# Fitting an antibody to an acidic PRC-barrel surface

How can an antibody grip a surface where acidic side chains crowd around hydrophobic strands? Covering the nonpolar patches risks stripping water from neighboring carboxylates, which then need polar partners. That was the problem posed by this bacterial PRC-barrel domain-containing protein.

Target sequence: MRFCEFQDKEVINACDCCKLGYVVDLIIDECSGCIEAVIVPKCGKFCGLFSDGSEYVIPFKCIKRIGPDIILVEIHEER

Starting Fv: VH: QVQLQQSGPELVKPGASVKISCKASGYTFTDHPYNWVKQRPGQGLEWIGRINPKNGTINYSEKFKGKATLTADKSSSTAYMHLSSLTSVDSAVYFCARDLVIRGPGVRMGYWGQGTSVTVSS VL: DILLTQSPAILSVSPGERVSLSCRASQSVGYALHWYQQRTNGSPRPLIKYKSILNSGIPSRFSGSGSGTDFTLNINSVESEDIADYFCQQADDYPLTFGAGTKLELK

Computed backbone of the complex, before any changes:
Amino acid sequence: MRFCEFQDKEVINACDCCKLGYVVDLIIDECSGCIEAVIVPKCGKFCGLFSDGSEYVIPFKCIKRIGPDIILVEIHEER
Amino acid sequence: QVQLQQSGPELVKPGASVKISCKASGYTFTDHPYNWVKQRPGQGLEWIGRINPKNGTINYSEKFKGKATLTADKSSSTAYMHLSSLTSVDSAVYFCARDLVIRGPGVRMGYWGQGTSVTVSS
Amino acid sequence: DILLTQSPAILSVSPGERVSLSCRASQSVGYALHWYQQRTNGSPRPLIKYKSILNSGIPSRFSGSGSGTDFTLNINSVESEDIADYFCQQADDYPLTFGAGTKLELK
Repeated sequence: MRFCEFQDKEVINACDCCKLGYVVDLIIDECSGCIEAVIVPKCGKFCGLFSDGSEYVIPFKCIKRIGPDIILVEIHEER
Repeated sequence: QVQLQQSGPELVKPGASVKISCKASGYTFTDHPYNWVKQRPGQGLEWIGRINPKNGTINYSEKFKGKATLTADKSSSTAYMHLSSLTSVDSAVYFCARDLVIRGPGVRMGYWGQGTSVTVSS
Repeated sequence: DILLTQSPAILSVSPGERVSLSCRASQSVGYALHWYQQRTNGSPRPLIKYKSILNSGIPSRFSGSGSGTDFTLNINSVESEDIADYFCQQADDYPLTFGAGTKLELK
């Protein structure tokens, strides 16, 4: 799977069924080359038009399923 | 546009208390946690604690338990920090800062208030 | 608590120089290492997130690198507006901690 194909999938949080948006960036471990997390920017009230730099940071282990149109993740309110 | 407006400077005597306000505007107040950070003149930054107004969760630095109390008022979109039993080491600038990370690890303070100077004079 | 040690404490440079600021953690902080810029009498400004990712609006002359316990902030051509204090911050574990900072000044 190419990264551009990965970025075209909508990220959905299984915990509350919220649509989080689309992946725009990765956090990579330079030693292993493994993806540690993906970054999903918060869409403003209208996707892409109003951004205050807020984001979801999703550890790669929290990705539960990568489907043809969606990425299903599990993330919780941080303590 | 995101703004955090803090209350004005405080000059107080030892043993007094202060309550610093941090009024949020330009976004939904409860969507983001708020951090409080201390900076003494010519010194670095010390994290005091973090409050999430959505679920009421609060994390304190151990150094500031019993010194600082964090609260949030959803109706006024304002976070508060109460500092008690003030001494000269409490003289500092105090910042509130909003997280940029909505969910996930790695607390990152993206928007900062202008700071509130607290001076404890003997 | 995770101690962040920044070096040097003060760095004097001429405009156009390439500089590197160090931040060492007392234990691994994974990818949860951020950098802030603070000008005199200003509030901290987010600079680098997650070791190496530039925050929005940050000039490309800034870059970050590192992993584990050793992190570096680079400025590939210092400009006069870059005169400030620079702090690293870890968010791997509570309490959140900051380095003592590096003061960047002009010669």

All structures and effects here were model-based predictions, never tested experimentally. H: and L: mark the heavy and light chains, numbered sequentially, and unprefixed residues belong to the target. Each mutant was built on the baseline, the best design up to that point.

## Asparagine in place of H:His32, leucine in place of H:Ile102

Versus the starting baseline, this mutant was predicted to bind better. In CDR-H1, asparagine hydrogen-bonded to Ser54, which histidine had only grazed. In CDR-H3, leucine kept isoleucine's packing against Lys42, Ser54 and Tyr56 and its backbone bond to Glu55. H:Tyr27 also gained backbone bonds to Phe50 and Ser51. Both substitutions were carried forward, their contributions unresolved.

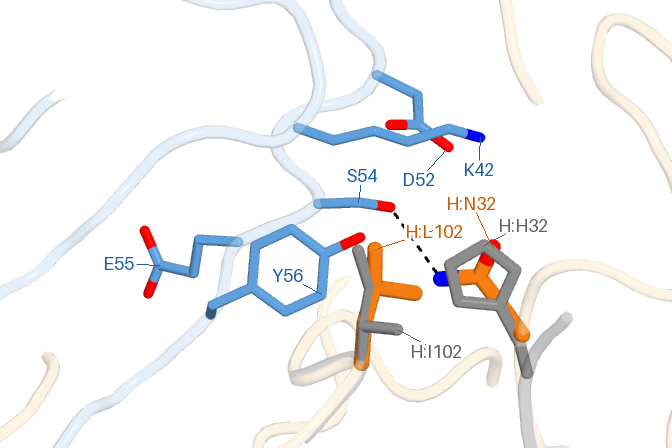
H:Leu102 and H:Asn32 near Lys42, Ser54 and Tyr56, with old side chains gray, new ones orange and target residues blue. Throughout, dashed lines are the polar contacts of just the one model drawn; some don't hold up in repeat predictions, and the text doesn't count them.

## Leucine in place of H:Asn59, asparagine in place of H:Gly104

The computed call was flat binding, so the baseline stayed. H:Leu59 lost a marginal contact with Arg79, while H:Asn104 only brushed Val57, Glu78 and Arg79. Neither offered much grip.

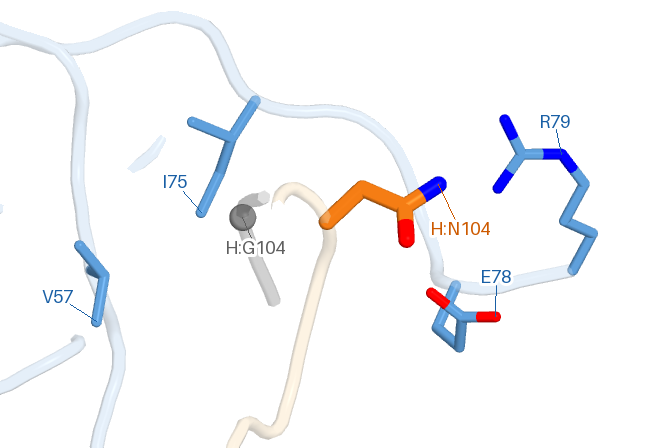
Asparagine replacing H:Gly104 near Val57, Glu78 and Arg79.

## Glutamine in place of H:Asp31, tyrosine in place of H:Leu100

This pair appeared to impair modelled binding. Glutamine traded the Lys42 salt bridge for neutral hydrogen bonds to Lys42, Asp52 and Ser54, and tyrosine lost leucine's packing on Ser54. Those bonds may have been poor compensation for a charge pair.

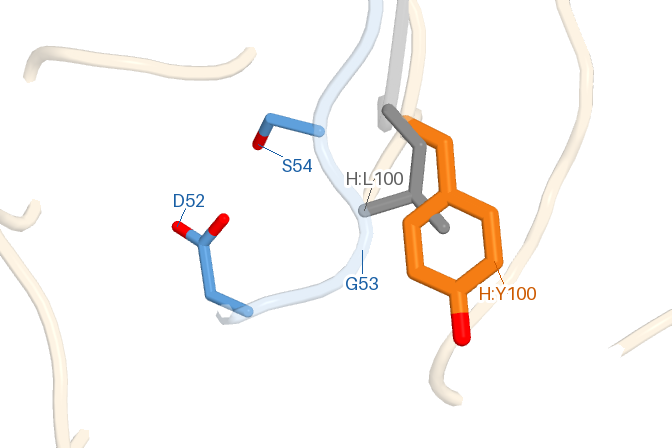
Tyrosine replacing H:Leu100 near Gly53 and Ser54.

## Serine in place of H:Asn32, tyrosine in place of H:Asn55

In summary, predicted binding did not move, and neither substitution was kept. Serine lost the Ser54 hydrogen bond, while the CDR-H2 tyrosine bonded to Glu77 and lay against Arg79. Loss and gain may have cancelled.

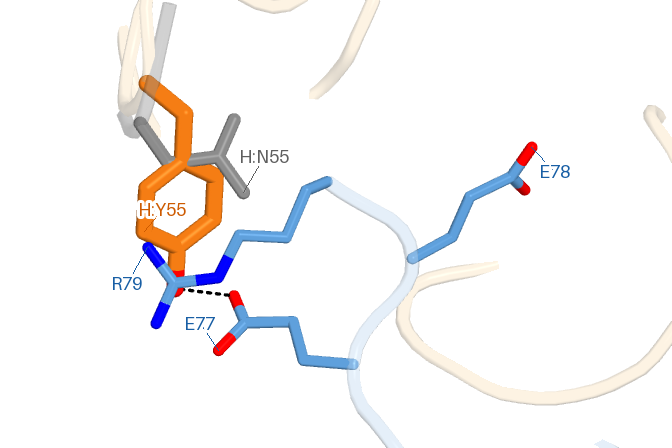
Tyrosine replacing H:Asn55 near Glu77 and Arg79.

## Phenylalanine in place of H:Leu102 and of L:Ile53

With these substitutions, recognition was expected to deteriorate. L:Phe53 gained packing on Asp25 and Ile27, but H:Phe102 lost Ser54 and the backbone bond to Glu55. Its ring may have been too bulky for close pairing with the target's strand.

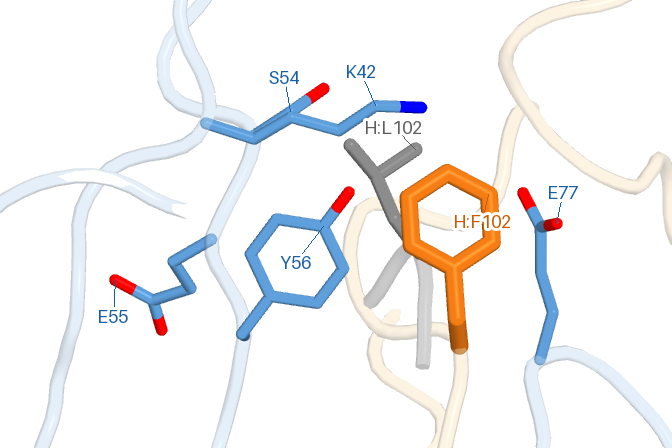
Phenylalanine replacing H:Leu102 near Lys42, Glu55 and Tyr56.

## Serine in place of H:Asn32, leucine in place of H:Pro105

Relative to the baseline, this mutant seemed to disfavor complex formation in the model. The Ser54 bond went again, and leucine gave up proline's packing on Pro59. This time no new CDR-H2 contacts offset the losses.

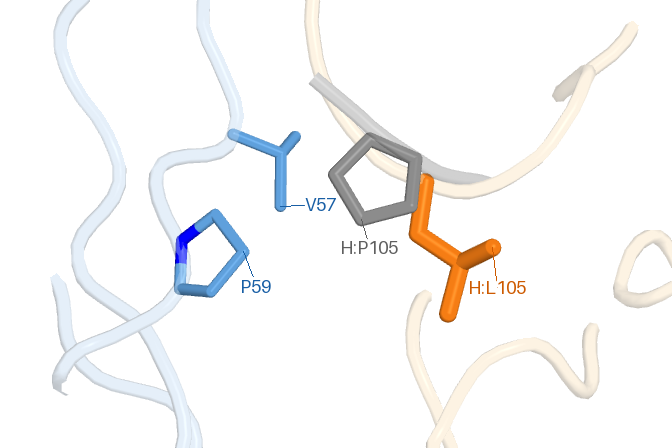
Leucine replacing H:Pro105 near Val57 and Pro59.

## Lysine in place of H:Tyr27, methionine in place of L:Ile53

Versus the baseline, which stayed, this mutant was predicted to bind about equally well. Lysine abandoned tyrosine's hold on the Phe50–Asp52 loop. Flexible methionine settled against Asp25 and Ile39, and L:Lys51 gained a salt bridge to Asp29, possibly compensating.

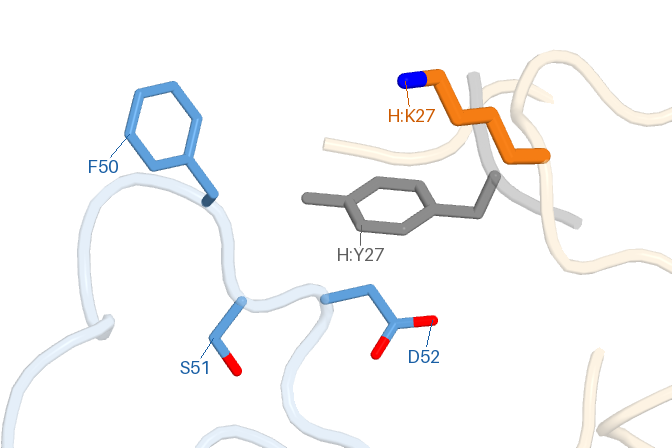
Lysine replacing H:Tyr27 near Phe50, Ser51 and Asp52.

## Leucine in place of H:Asn32 and of H:Pro105

Here the computed call was weaker binding. H:Leu32 had no polar group to offer Ser54, and H:Leu105 again missed Pro59. Both mutants containing H:Leu105 also lacked the Ser54 bond, so blame remained ambiguous.

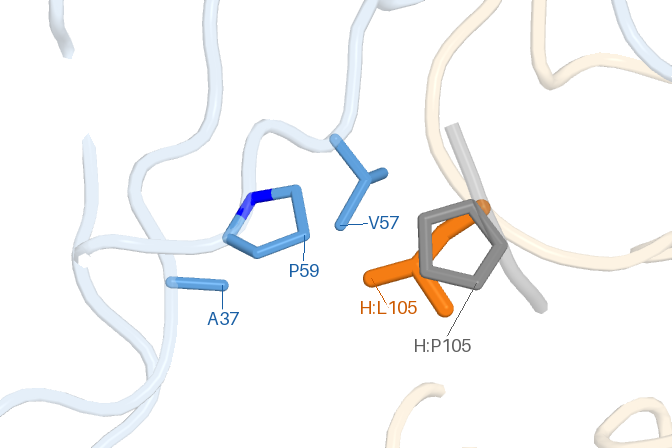
Leucine replacing H:Pro105 near Ala37, Val57 and Pro59.

## Valine in place of H:Pro105 and of L:Asn55

These valines appeared to improve predicted binding, and both joined the baseline. H:Val105 only skimmed Val57 and Pro59, and position L:55 had no stable contact before or after. L:Tyr50 gained packing on Glu55, but the contacts did not really explain the result.

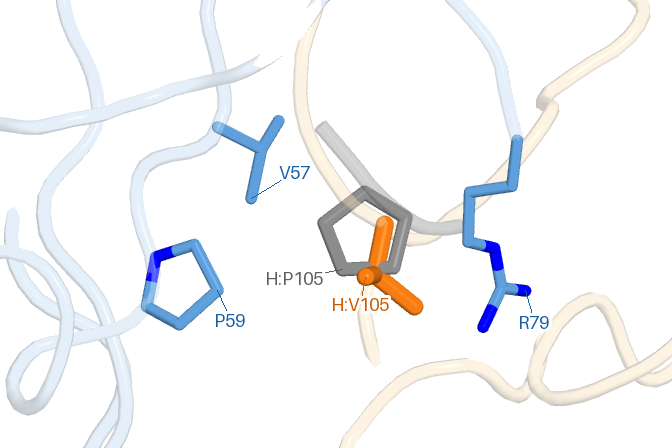
Valine replacing H:Pro105 near Val57 and Pro59.

## Lysine in place of H:Arg50, phenylalanine in place of H:Val105

In short, modelled binding went down. Lysine turned a faint Glu78 contact into a salt bridge, and phenylalanine made a backbone bond to Val57. Those gains left the decline unexplained, although the ring might have strained CDR-H3.

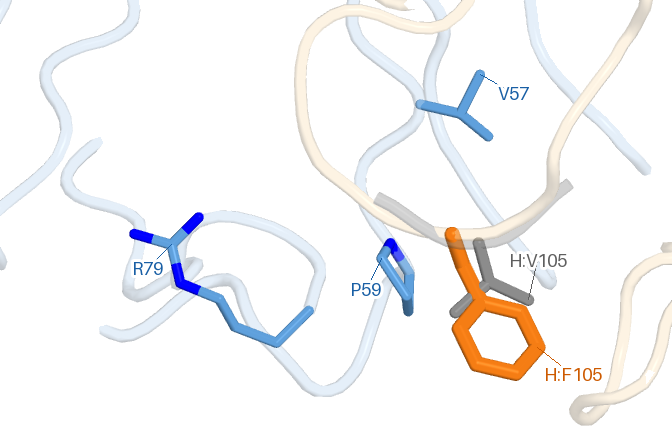
Phenylalanine replacing H:Val105 near Val57 and Pro59.

## Histidine in place of H:Asn52, asparagine in place of L:Lys49

Should both be made, the model indicated, recognition would deteriorate. Histidine rested against Glu78 without asparagine's hydrogen bond, and the framework position L:49 lost its salt bridge to Glu55. Two carboxylates each losing a partner was the plausible cost.

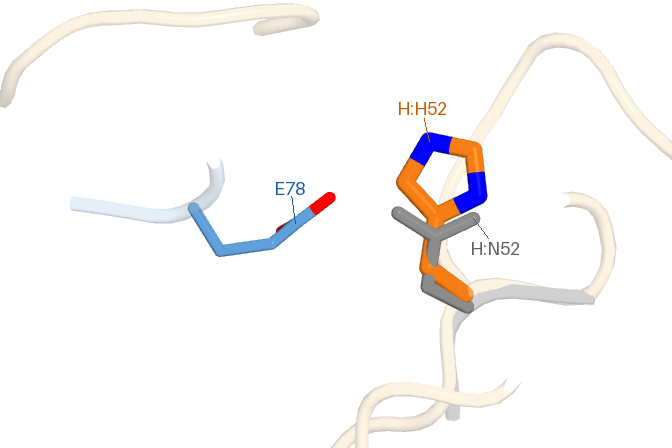
Histidine replacing H:Asn52 near Glu78.

## Leucine in place of H:Tyr111, tyrosine in place of L:Ile53

Relative to the baseline, this pair was predicted to disfavor the complex. H:Tyr111 had covered Asp52 and bonded to its backbone, whereas leucine did neither. L:Tyr53 reached Ile27 and the Leu26 backbone, apparently without making up the difference.

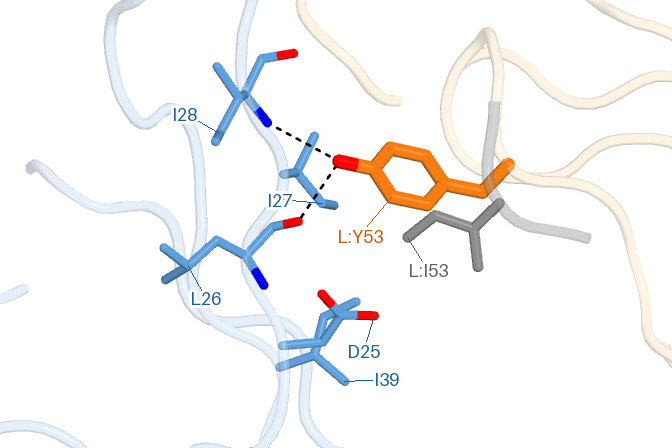
Tyrosine replacing L:Ile53 near Leu26 and Ile27.

## Alanine in place of H:Leu102, tyrosine in place of L:Gly30

This mutant was predicted to bind far worse than the baseline. Alanine preserved the Glu55 backbone bond and Tyr56 contact but could not reach Lys42 or Ser54. L:Tyr30, like glycine, hardly met Glu36. Lost packing looked the likelier cause, although replacing glycine can also distort a loop.

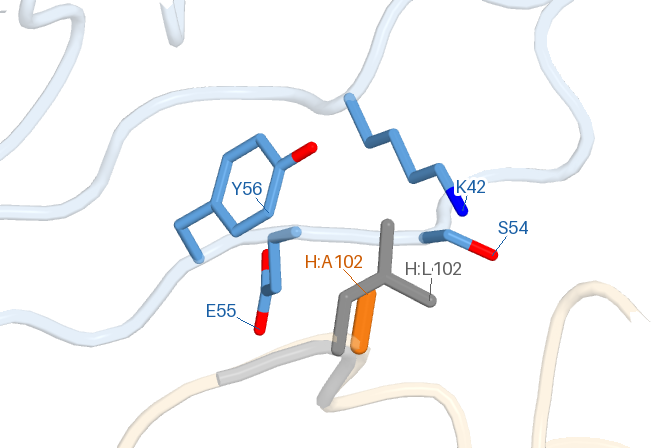
Alanine replacing H:Leu102 near Lys42, Ser54 and Tyr56.

## Aspartate in place of H:Val105, histidine in place of L:Lys49

The computed call was a large drop in binding. Aspartate gained a Val57 backbone bond but put a charge against nonpolar Pro59, probably at a desolvation cost. Histidine lost the Glu55 salt bridge, and both L:Tyr31 and L:Tyr50 shed packing.

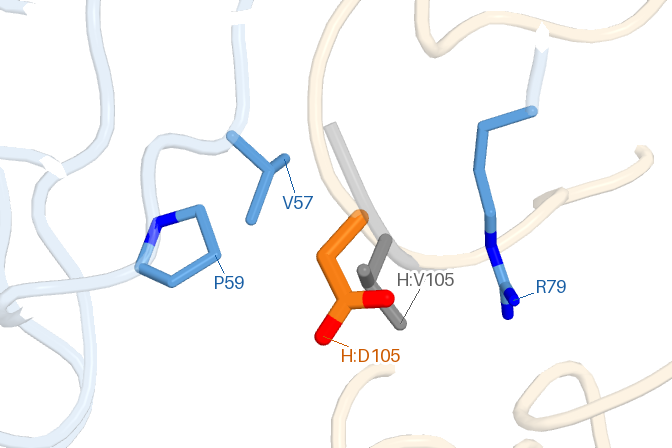
Aspartate replacing H:Val105 near Val57 and Pro59.

## Tyrosine in place of H:Arg98, phenylalanine in place of L:Gly30

Together these appeared to impair modelled binding. Neutral tyrosine could not reproduce arginine's salt bridge to Asp52, a likely liability. As before, a ring at L:30 added no firm contact.

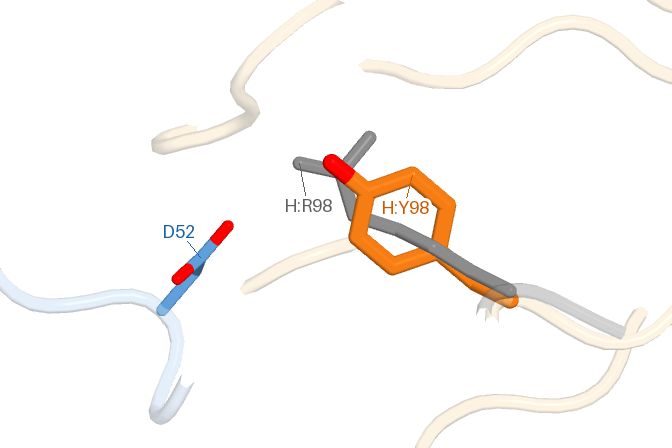
Tyrosine replacing H:Arg98 near Asp52.

## Alanine in place of L:Tyr31, tryptophan in place of L:Tyr50

Overall, predicted binding moved downward. Alanine largely uncovered Ile27, Glu36, Ala37 and Val57. Tryptophan kept the Glu55 hydrogen bond but lost Ile39, and L:Lys51 lost its bridge to Glu36. The two tyrosines seemed better shaped for this hydrophobic patch with acidic edges.

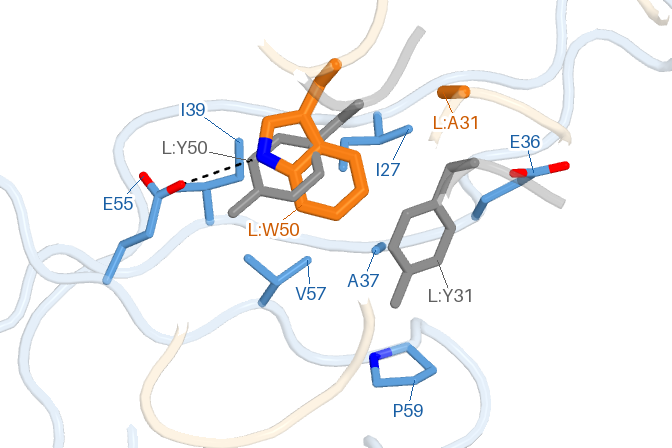
L:Ala31 and L:Trp50 replacing tyrosines near Ile27, Ile39 and Val57.

## Lysine in place of L:Ile53, glycine in place of L:Ala91

With these changes, recognition was expected to improve, and both entered the baseline. Where isoleucine had made only glancing contacts, lysine packed against Ile27 and Ile39, formed a salt bridge with Asp25 and bonded to the Leu26 backbone. Its hydrocarbon stem and charged tip plausibly suited this mixed surface. Position L:91 made no stable contact either way, though an indirect contribution remained possible.

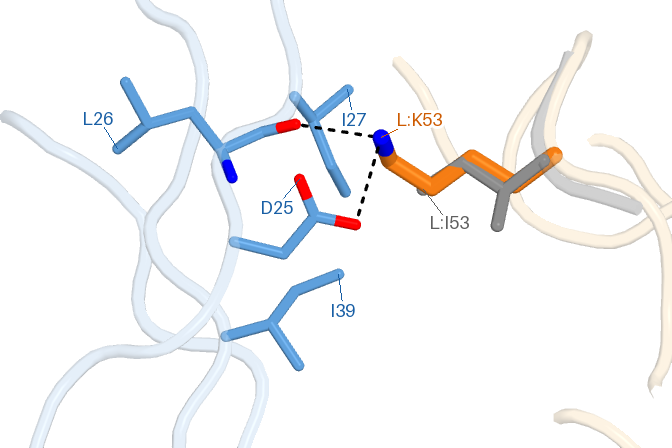
Lysine replacing L:Ile53 near Asp25, Leu26, Ile27 and Ile39.

## Methionine in place of H:Tyr27, tyrosine in place of L:Lys51

Relative to the baseline, this mutant seemed to disfavor the modelled complex. Methionine lost the Phe50 and Ser51 backbone bonds. L:Tyr51 reached Glu30 and the Ile28 backbone but surrendered salt bridges to Asp29 and Glu36. Since replacing H:Tyr27 had been tolerated once, the missing charge was the stronger suspect.

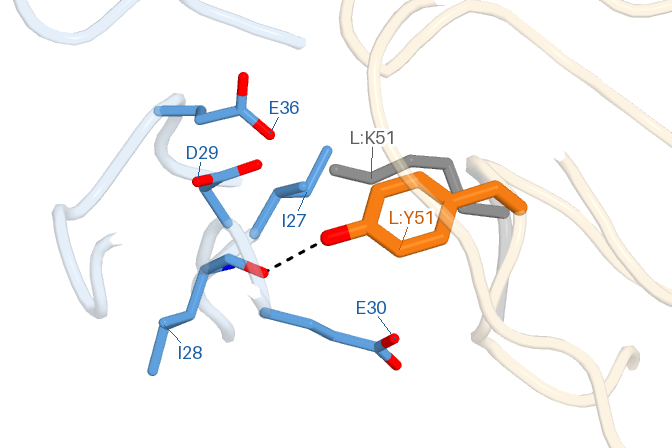
Tyrosine replacing L:Lys51 near Asp29, Glu30 and Glu36.

## What this target wanted from a binder

The best design carried H:Asn32, H:Leu102, H:Val105, L:Lys53, L:Val55 and L:Gly91, and was predicted to bind far better than the starting Fv.

Final Fv: VH: QVQLQQSGPELVKPGASVKISCKASGYTFTDNPYNWVKQRPGQGLEWIGRINPKNGTINYSEKFKGKATLTADKSSSTAYMHLSSLTSVDSAVYFCARDLVLRGVGVRMGYWGQGTSVTVSS VL: DILLTQSPAILSVSPGERVSLSCRASQSVGYALHWYQQRTNGSPRPLIKYKSKLVSGIPSRFSGSGSGTDFTLNINSVESEDIADYFCQQGDDYPLTFGAGTKLELK

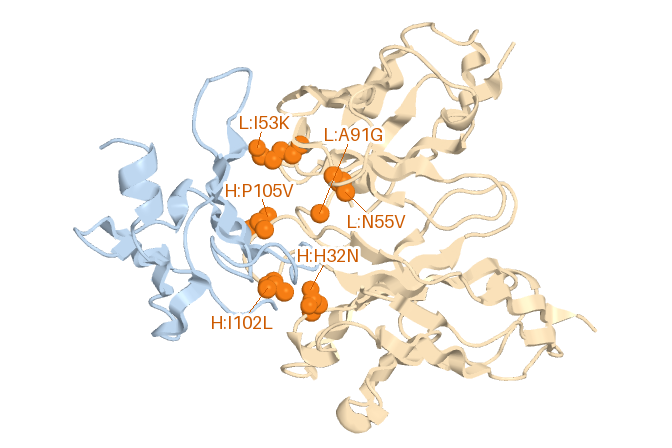
The final complex, target pale blue and binder pale orange, with substituted side chains as orange spheres.

The predictions favored a CDR-H3 whose backbone paired with Glu55 and Val57, with a medium aliphatic side chain at H:102 and compact valine at H:105. They favored tyrosines at L:31 and L:50 over the Ile27–Val57 patch, and hydrogen-bonding side chains at H:32 for Ser54 and H:111 for Asp52.

Around that core, they favored complementary charges: H:Arg98 for Asp52, L:Lys49 for Glu55, L:Lys51 for Asp29 and Glu36, L:Lys53 for Asp25, and H:Asp31 for Lys42. H:Arg103 and H:Arg108 also formed salt bridges but were never varied.

Because substitutions came in pairs, these preferences remained inferences. The predictions argued against removing established salt bridges, using alanine or a ring at H:102, and placing bulk or negative charge at H:105.